A minibinder against a putative Bacteroidales transcriptional regulator

The surface that the binder covers on this putative transcriptional regulator from Bacteroidales is largely helical, with hydrophobic and aromatic side chains interspersed among charged ones. The 91-residue binder meets it with four strands and a helix. All structures and binding effects described here come from computation, and none is an experimental measurement.

Target sequence: MVELIEDYFKLGKRTKERFELSNRELSRHLYYCLIYAISSLYSNRKMDTGNLSPAERISQDFGQLVLDNYTKEKNVAFYASKLGITAAYLSTIVKQTTGRTCMEIISNMVIMDAKAQLKSTNLPIYQIADSLNFNNVSFFGKYFKRYVGVSPQEYRNSKSDD

Starting binder: MLRVPLRFRDKNGVVNFLFLKIREVERGRYVLVLYVFSSKSGSFFNASSLREAERILDEAAKEAKDEEDQRILRILRSIVKFLREEEEEEQ

Modelled complex:
């Protein structure tokens, strides 16, 4: 499987090199296909579960659920329910395996998405807040400042990407 | 929207979980979330820019124990580099 992915990558690189004009869309679509292939490899790959502890498996599943749901769901209870365990147990396991609380992991993904939108788009702050399911821009502003140290607008206006 | 849930063992045998999400919000403009944490060290790092994600993927490729994981991580880094260069050309 990895060799097939490498062959697709080489094809994409050759395509980019050979088609100088109007080449960007073809290269982008080939690279999107590669990303889907890599995602399929790791999502559908039968993980050797003998190599993951039960705690590591719960933390992996939690991280995947957060990636899929963080724009809509910020409550630890939602994730615990999806995993079929209590929020207290999930919190203990995630802290033990990652050194971080569930809320830190969720908020980091929310904040990373917000930062990326602030730097990569001209979207109004309220639209970014809506995209991350904040009830209002004022709450989003407080949330962002709590974790980043500056307001969303101040972050957008800064020259630092971090 | 493109999503990649990877995992790899580092050279100390510790499992690392890598979560990457990319979406194009306008032609040639990308929103990226990269979040990596290890199953035992308690450390993690994240990125919200294509350039930082490129660096993190390059470091992950160096730390991966299995050659197949190294190759996949390098390919993913090269794809992120392509997207970053496209974004810079649109500037």
């Amino acid at each position: 499987m990895v060799e097939l992915i490498e062959d697709y990558f080489k094809l994409g690189k050759r395509t980019k090199e050979r088609f100088e004009l109007s080449n960007r869309e073809l290269s982008r679509h080939l690279y999107y296909c590669l990303i889907y292939a890599i995602s399929s490899l790791y999502s559908n790959r039968k993980m050797d579960t003998g190599n993951l502890s039960p705690a590591e498996r719960i933390s992996q599943d939690f991280g995947q659920l957060v990636l899929d749901n963080y724009t809509k769901e910020k409550n630890v209870a939602f994730y615990a329910s999806k995993l079929g365990i209590t929020a207290a147990y999930l919190s203990t396991i995630v802290k033990q395996t990652t050194g971080r609380t569930c809320m830190e992991i969720i908020s980091n993904m929310v904040i990373m998405d917000a930062k990326a939108q602030l730097k990569s788009t001209n979207l109004p702050i309220y639209q970014i807040a809506d995209s991350l399911n904040f009830n209002n821009v004022s709450f989003f502003g407080k949330y962002f400042k709590r974790y980043v140290g500056v307001s969303p607008q101040e972050y957008r206006n800064s020259k630092s990407d971090d | 929207m493109l999503r990649v849930p990877l995992r790899f063992r580092d050279k100390n045998g510790v499992v690392n979980f890598l979560f990457l999400k990319i979406r194009e919000v306008e032609r040639g403009r990308y929103v990226l979330v990269l979040y990596v944490f290890s199953s035992k060290s308690g450390s993690f790092f994240n990125a919200s820019s294509l350039r930082e994600a490129e660096r993190i993927l390059d470091e992950a490729a160096k730390e991966a124990k299995d050659e197949e994981d190294q190759r996949i991580l390098r390919i993913l880094r090269s794809i992120v580099k392509f997207l970053r260069e496209e974004e810079e050309e649109e500037q």

Each variant carries replacements in the binder and is compared with the incumbent, the best design up to that point. The starting binder is the first incumbent.

1. Y to M at position 30, N to Y at 46 and D to W at 69 together come out behind in the prediction. Binder M30 packs more closely on target Y32, and binder Y46 settles against target N108 and M112. The tryptophan, however, gives up the aspartate's hydrogen bond to target Y42 and finds no lasting partner. That loss may outweigh the added packing, but the effects cannot be separated.

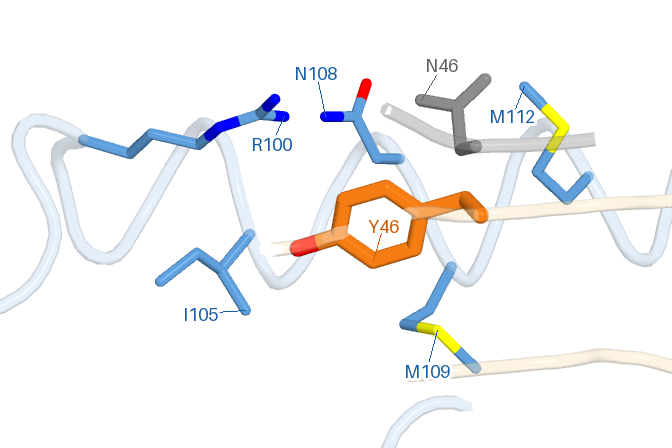
N to Y at position 46 beside target R100, I105, N108, M109 and M112, with the old side chain gray, the new one orange and target residues blue. Dashes in these pictures mark polar contacts in a single prediction; only those that persist from model to model count as bonds in the text.

2. S to H at position 38, S to N at 43 and A to Y at 47 leave the prediction essentially unchanged. Binder N43, in the fourth strand, gains a hydrogen bond to target R100, while neither new ring engages the target. Binder F37 also leaves target S59, and the incumbent stays.

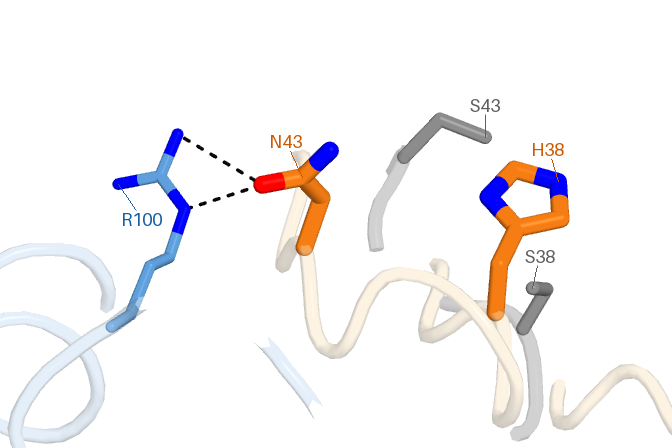
S to N at position 43 and S to H at 38 with target R100, the old binder laid onto the new pose.

3. F to Y at position 19, E to D at 24 and F to L at 82 are predicted to make little difference. Binder Y19 keeps target L67 but loses Q64, and position 24 has no stable contact with either acid. In the helix, leucine at 82 retains target Y31 and trades K16, S27 and R28 for F9, so a smaller hydrophobic group seems tolerable there.

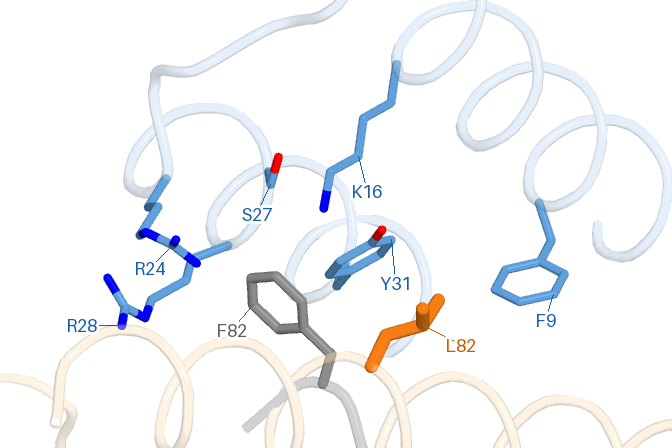
F to L at position 82 with target F9, K16, R24, S27, R28 and Y31.

4. S to G at position 48 comes out level in the prediction. The loop serine only grazes target M112 and K115, and glycine similarly brushes M112 and A116. The hydroxyl apparently contributes little.

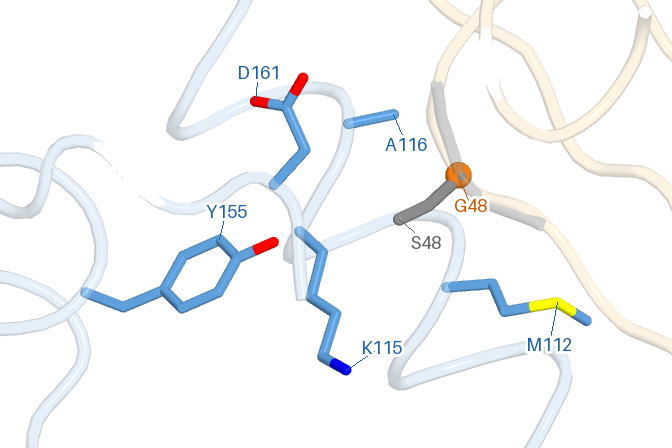
S to G at position 48 with target M112, K115, A116, Y155 and D161.

5. F to H at position 44 is expected to help. Phenylalanine in the fourth strand simply rests on target R100, whereas histidine keeps that packing and adds a hydrogen bond. A ring that can accept a hydrogen bond plausibly suits an arginine better than a purely hydrophobic one. Elsewhere, the backbone of binder M1 bonds to target Y36. This variant becomes the incumbent.

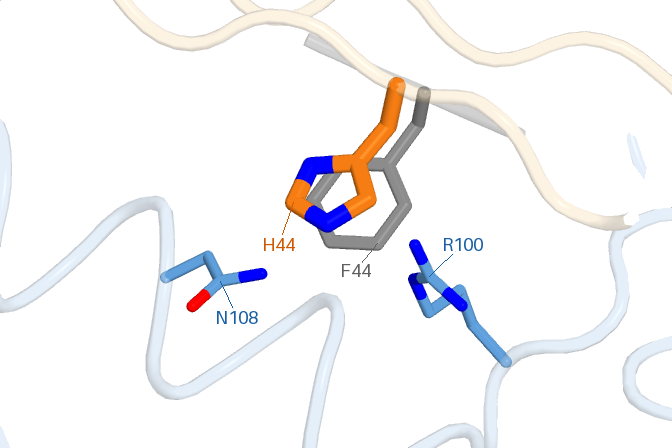
F to H at position 44 with target R100 and N108.

6. E to A at position 89 has no clear predicted effect. Alanine removes both packing and a salt bridge with target R24, while binder S39 picks up a hydrogen bond to target E56. The ion pair near the helix end may be worth little, or its loss may be offset. The incumbent keeps its glutamate.

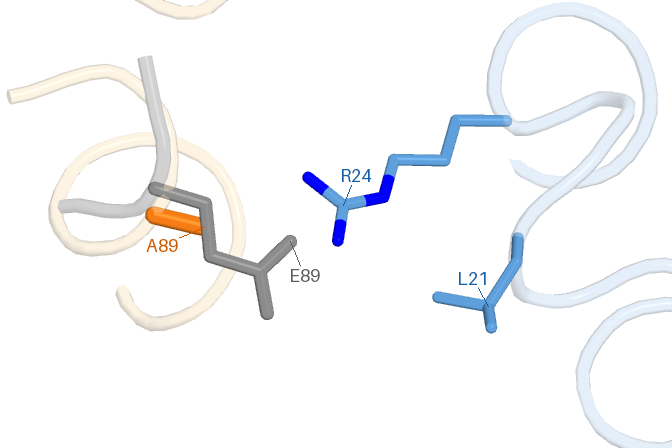
E to A at position 89 with target L21 and R24.

7. L to Y at position 32 is predicted to destabilize the complex. Both side chains make only glancing contact with the target from the third strand. Hydrogen bonds disappear elsewhere, including those from binder K21 to target Y70 and from binder E24 to target Y32. The bulkier ring may shift neighboring residues.

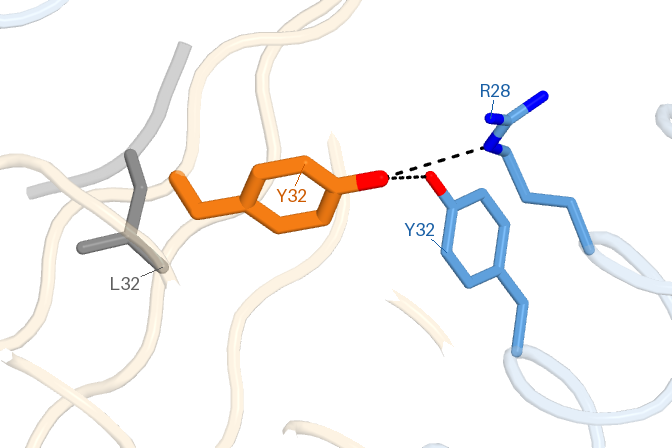
L to Y at position 32 with target R28 and Y32.

8. P to S at position 5 comes out ahead in the prediction. Proline in the first strand packs on target S39 and Q64, while serine hydrogen-bonds to Q64, and binder V4 gains packing on target I38. A hydroxyl complements the glutamine amide, and removing proline may also let the strand settle. The new incumbent carries both S5 and H44.

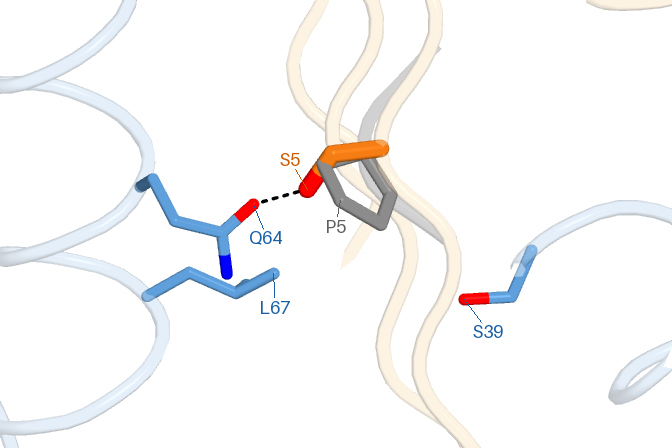
P to S at position 5 with target S39, Q64 and L67.

9. With M to N at position 1, E to R at 24 and R to K at 27, predicted binding holds steady. Position 1 loses only a faint contact. The salt bridge to target E25 passes from binder position 27 to the new R24, which forfeits a hydrogen bond to target Y32 and sits near the like-charged target R28. The exchange yields no evident gain, and the incumbent remains.

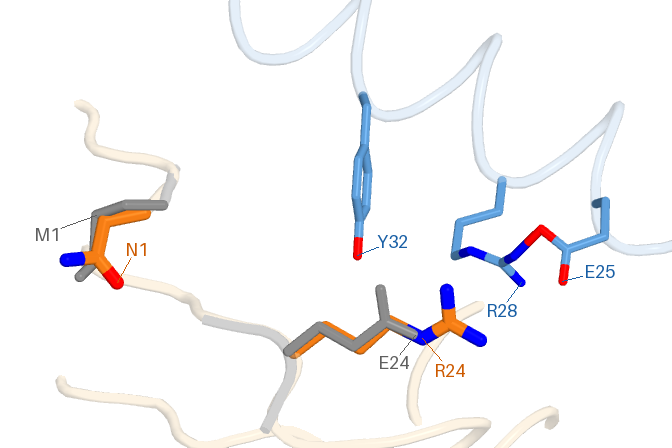
E to R at position 24 and M to N at 1 with target E25, R28 and Y32.

10. L to E at position 34, F to E at 37 and F to Y at 82 are expected to hurt severely. Position 34 loses its light touch on target M112, binder E37 still lies on target T98, and binder Y82 exchanges target R28 for K16. These modest changes do not explain so large a drop. Placing two charges at hydrophobic positions of the third strand may disturb the sheet, though no replacement is tested alone.

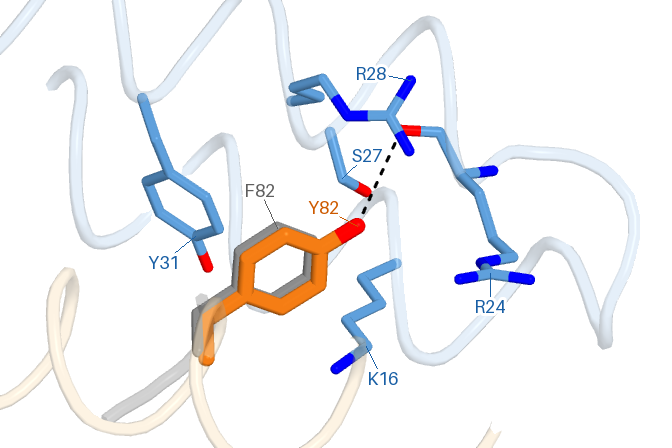
F to Y at position 82 with target K16, R24, S27, R28 and Y31.

11. L to Y at position 32, now on the incumbent carrying S5, comes out behind in the prediction. The tyrosine merely skims target A116. As in variant 7, binder K21 and E24 lose their hydrogen bonds to target Y70 and Y32, which supports an indirect cost of the larger ring.

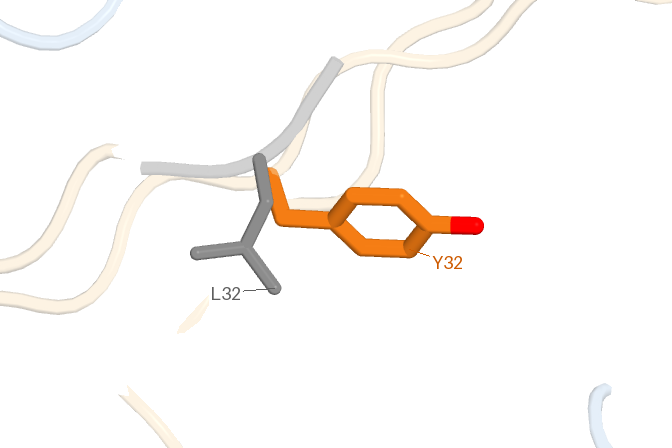
L to Y at position 32, with no target residue close enough to be drawn.

12. The combination of R to T at position 23, R to S at 71 and F to Y at 82 is predicted to destabilize the complex. Binder T23 cannot maintain the salt bridge to target D113, although binder K21 takes it up. Binder S71 keeps only a hydrogen bond to target E6, where arginine offers a salt bridge and packing on V2 and E6. Losing the arginines is a plausible cause, but Y82, which again trades target R28 for K16, may contribute.

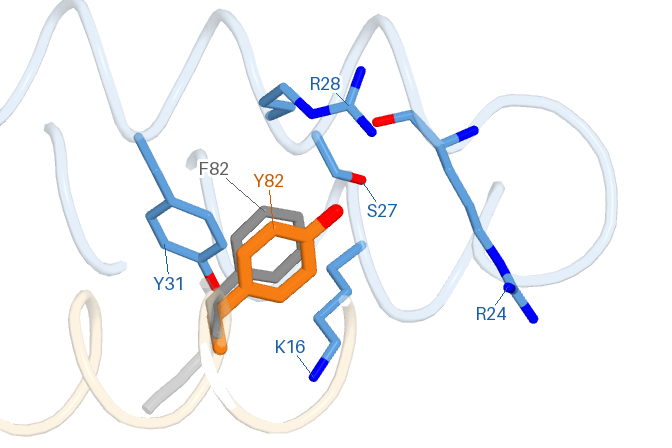
F to Y at position 82 with target K16, R24, S27, R28 and Y31.

13. I to V at position 22 is neutral in the prediction. The shorter side chain drops a marginal contact with target I35, and binder M1 takes over packing on target Y32 and Y36 from binder L2. Little seems to depend on the missing methyl group, and the incumbent stands.

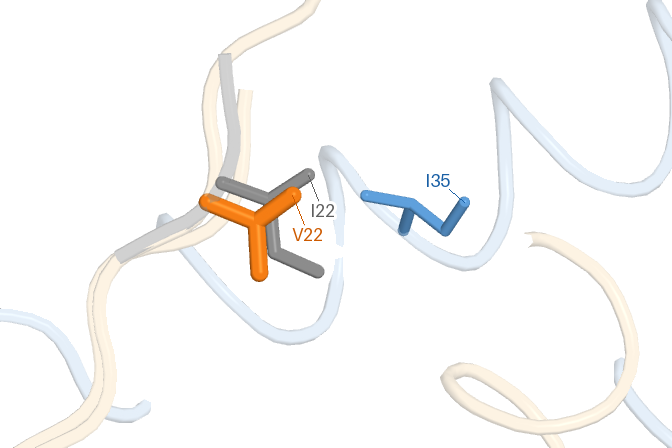
I to V at position 22 with target I35.

14. Y to I at position 35 is expected to hurt. From the third strand, tyrosine spans target I105, N108, M109 and M112, whereas isoleucine reaches only N108 and M109. This mostly hydrophobic patch appears to need the breadth of a ring.

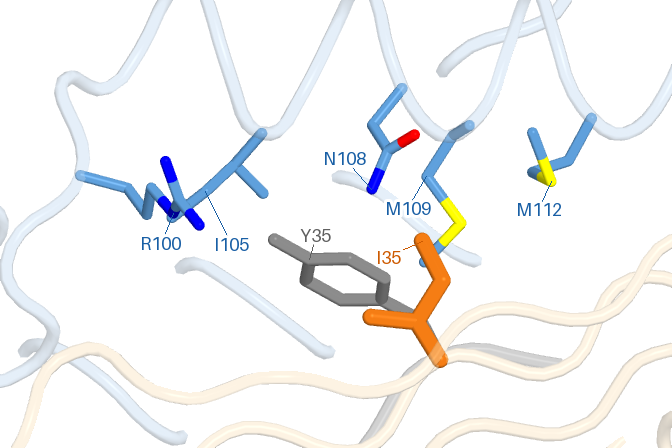
Y to I at position 35 with target R100, I105, N108, M109 and M112.

15. For S to E at position 48, the prediction puts the variant behind. Glutamate keeps target K115 and A116 but loses M112, and it forms no salt bridge with the lysine. Since glycine is tolerated in variant 4, added size or charge is a likelier problem than the missing hydroxyl.

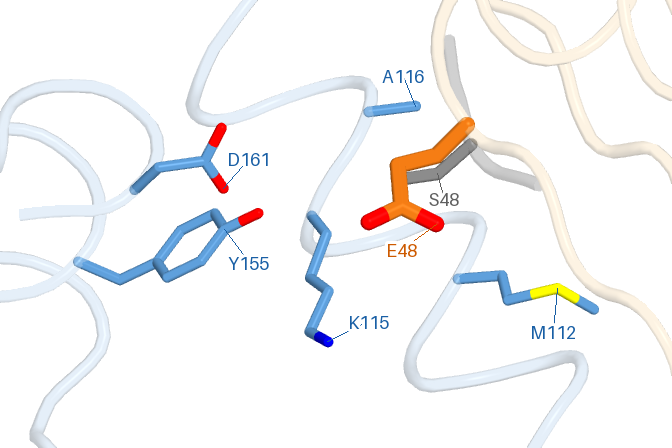
S to E at position 48 with target M112, K115, A116, Y155 and D161.

16. N to Q at position 46, I to A at 75 and E to Q at 87 are predicted to stabilize the complex. The longer amide at 46 keeps target M112 and adds packing and a hydrogen bond with N108. Binder A75 retains target F9 but releases E6, and binder Q87 just reaches target S120. The bond to N108 is an attractive explanation, though credit belongs to the set, which is carried forward.

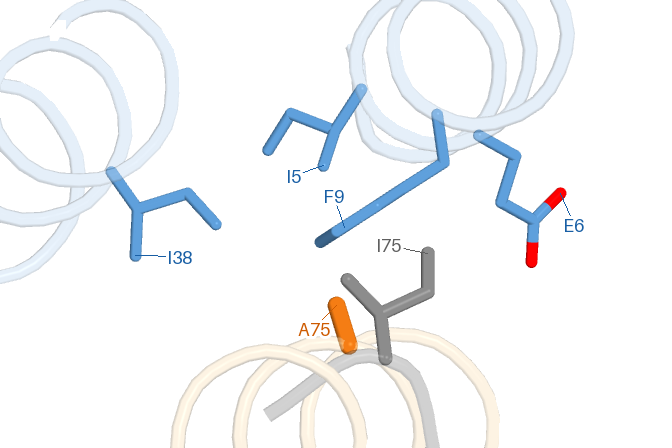
I to A at position 75 with target I5, E6, F9 and I38.

The best design overall is variant 16, which differs from the start by S5, H44, Q46, A75 and Q87. It comes out far ahead of the starting binder in the prediction, with a confidently modelled interface.

Final binder: MLRVSLRFRDKNGVVNFLFLKIREVERGRYVLVLYVFSSKSGSHFQASSLREAERILDEAAKEAKDEEDQRILRALRSIVKFLREEQEEEQ

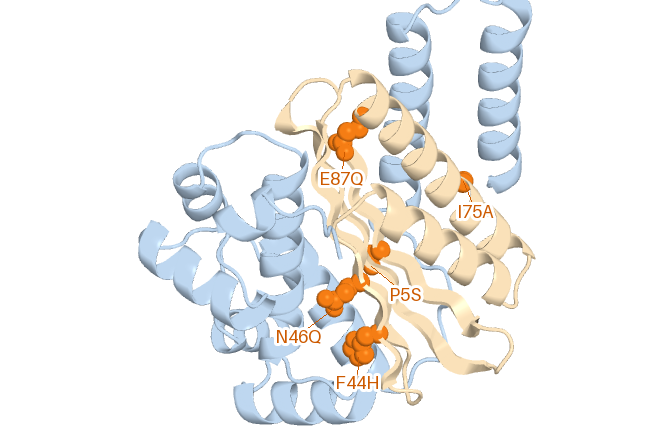
The final complex, with the target pale blue, the binder pale orange and side chains that differ from the start as orange spheres.

The predictions favor broad hydrophobic packing with well-placed polar partners. Binder Y35 supplies a wide ring for target I105, M109 and M112, while binder F17 and F19 cover the region from target L52 to L67. In the helix, hydrophobic residues at 72, 79, 82 and 83 meet target F9, Y31, I35, I38 and Y42. Hydrogen bonding is favored through serine at 5 facing target Q64 and through histidine at 44, which rests on target R100 and, in the final model, bonds to the backbone of T98. With less certainty, the predictions support glutamine at 46 facing target N108, and arginines at 23 and 71 opposite target D113 and E6. They disfavor tyrosine at 32, isoleucine at 35 and glutamate at 48, where a small, uncharged residue fits. Acids at 34 and 37, tryptophan at 69 and tyrosine at 82 also warrant caution, although each is tested only alongside other replacements.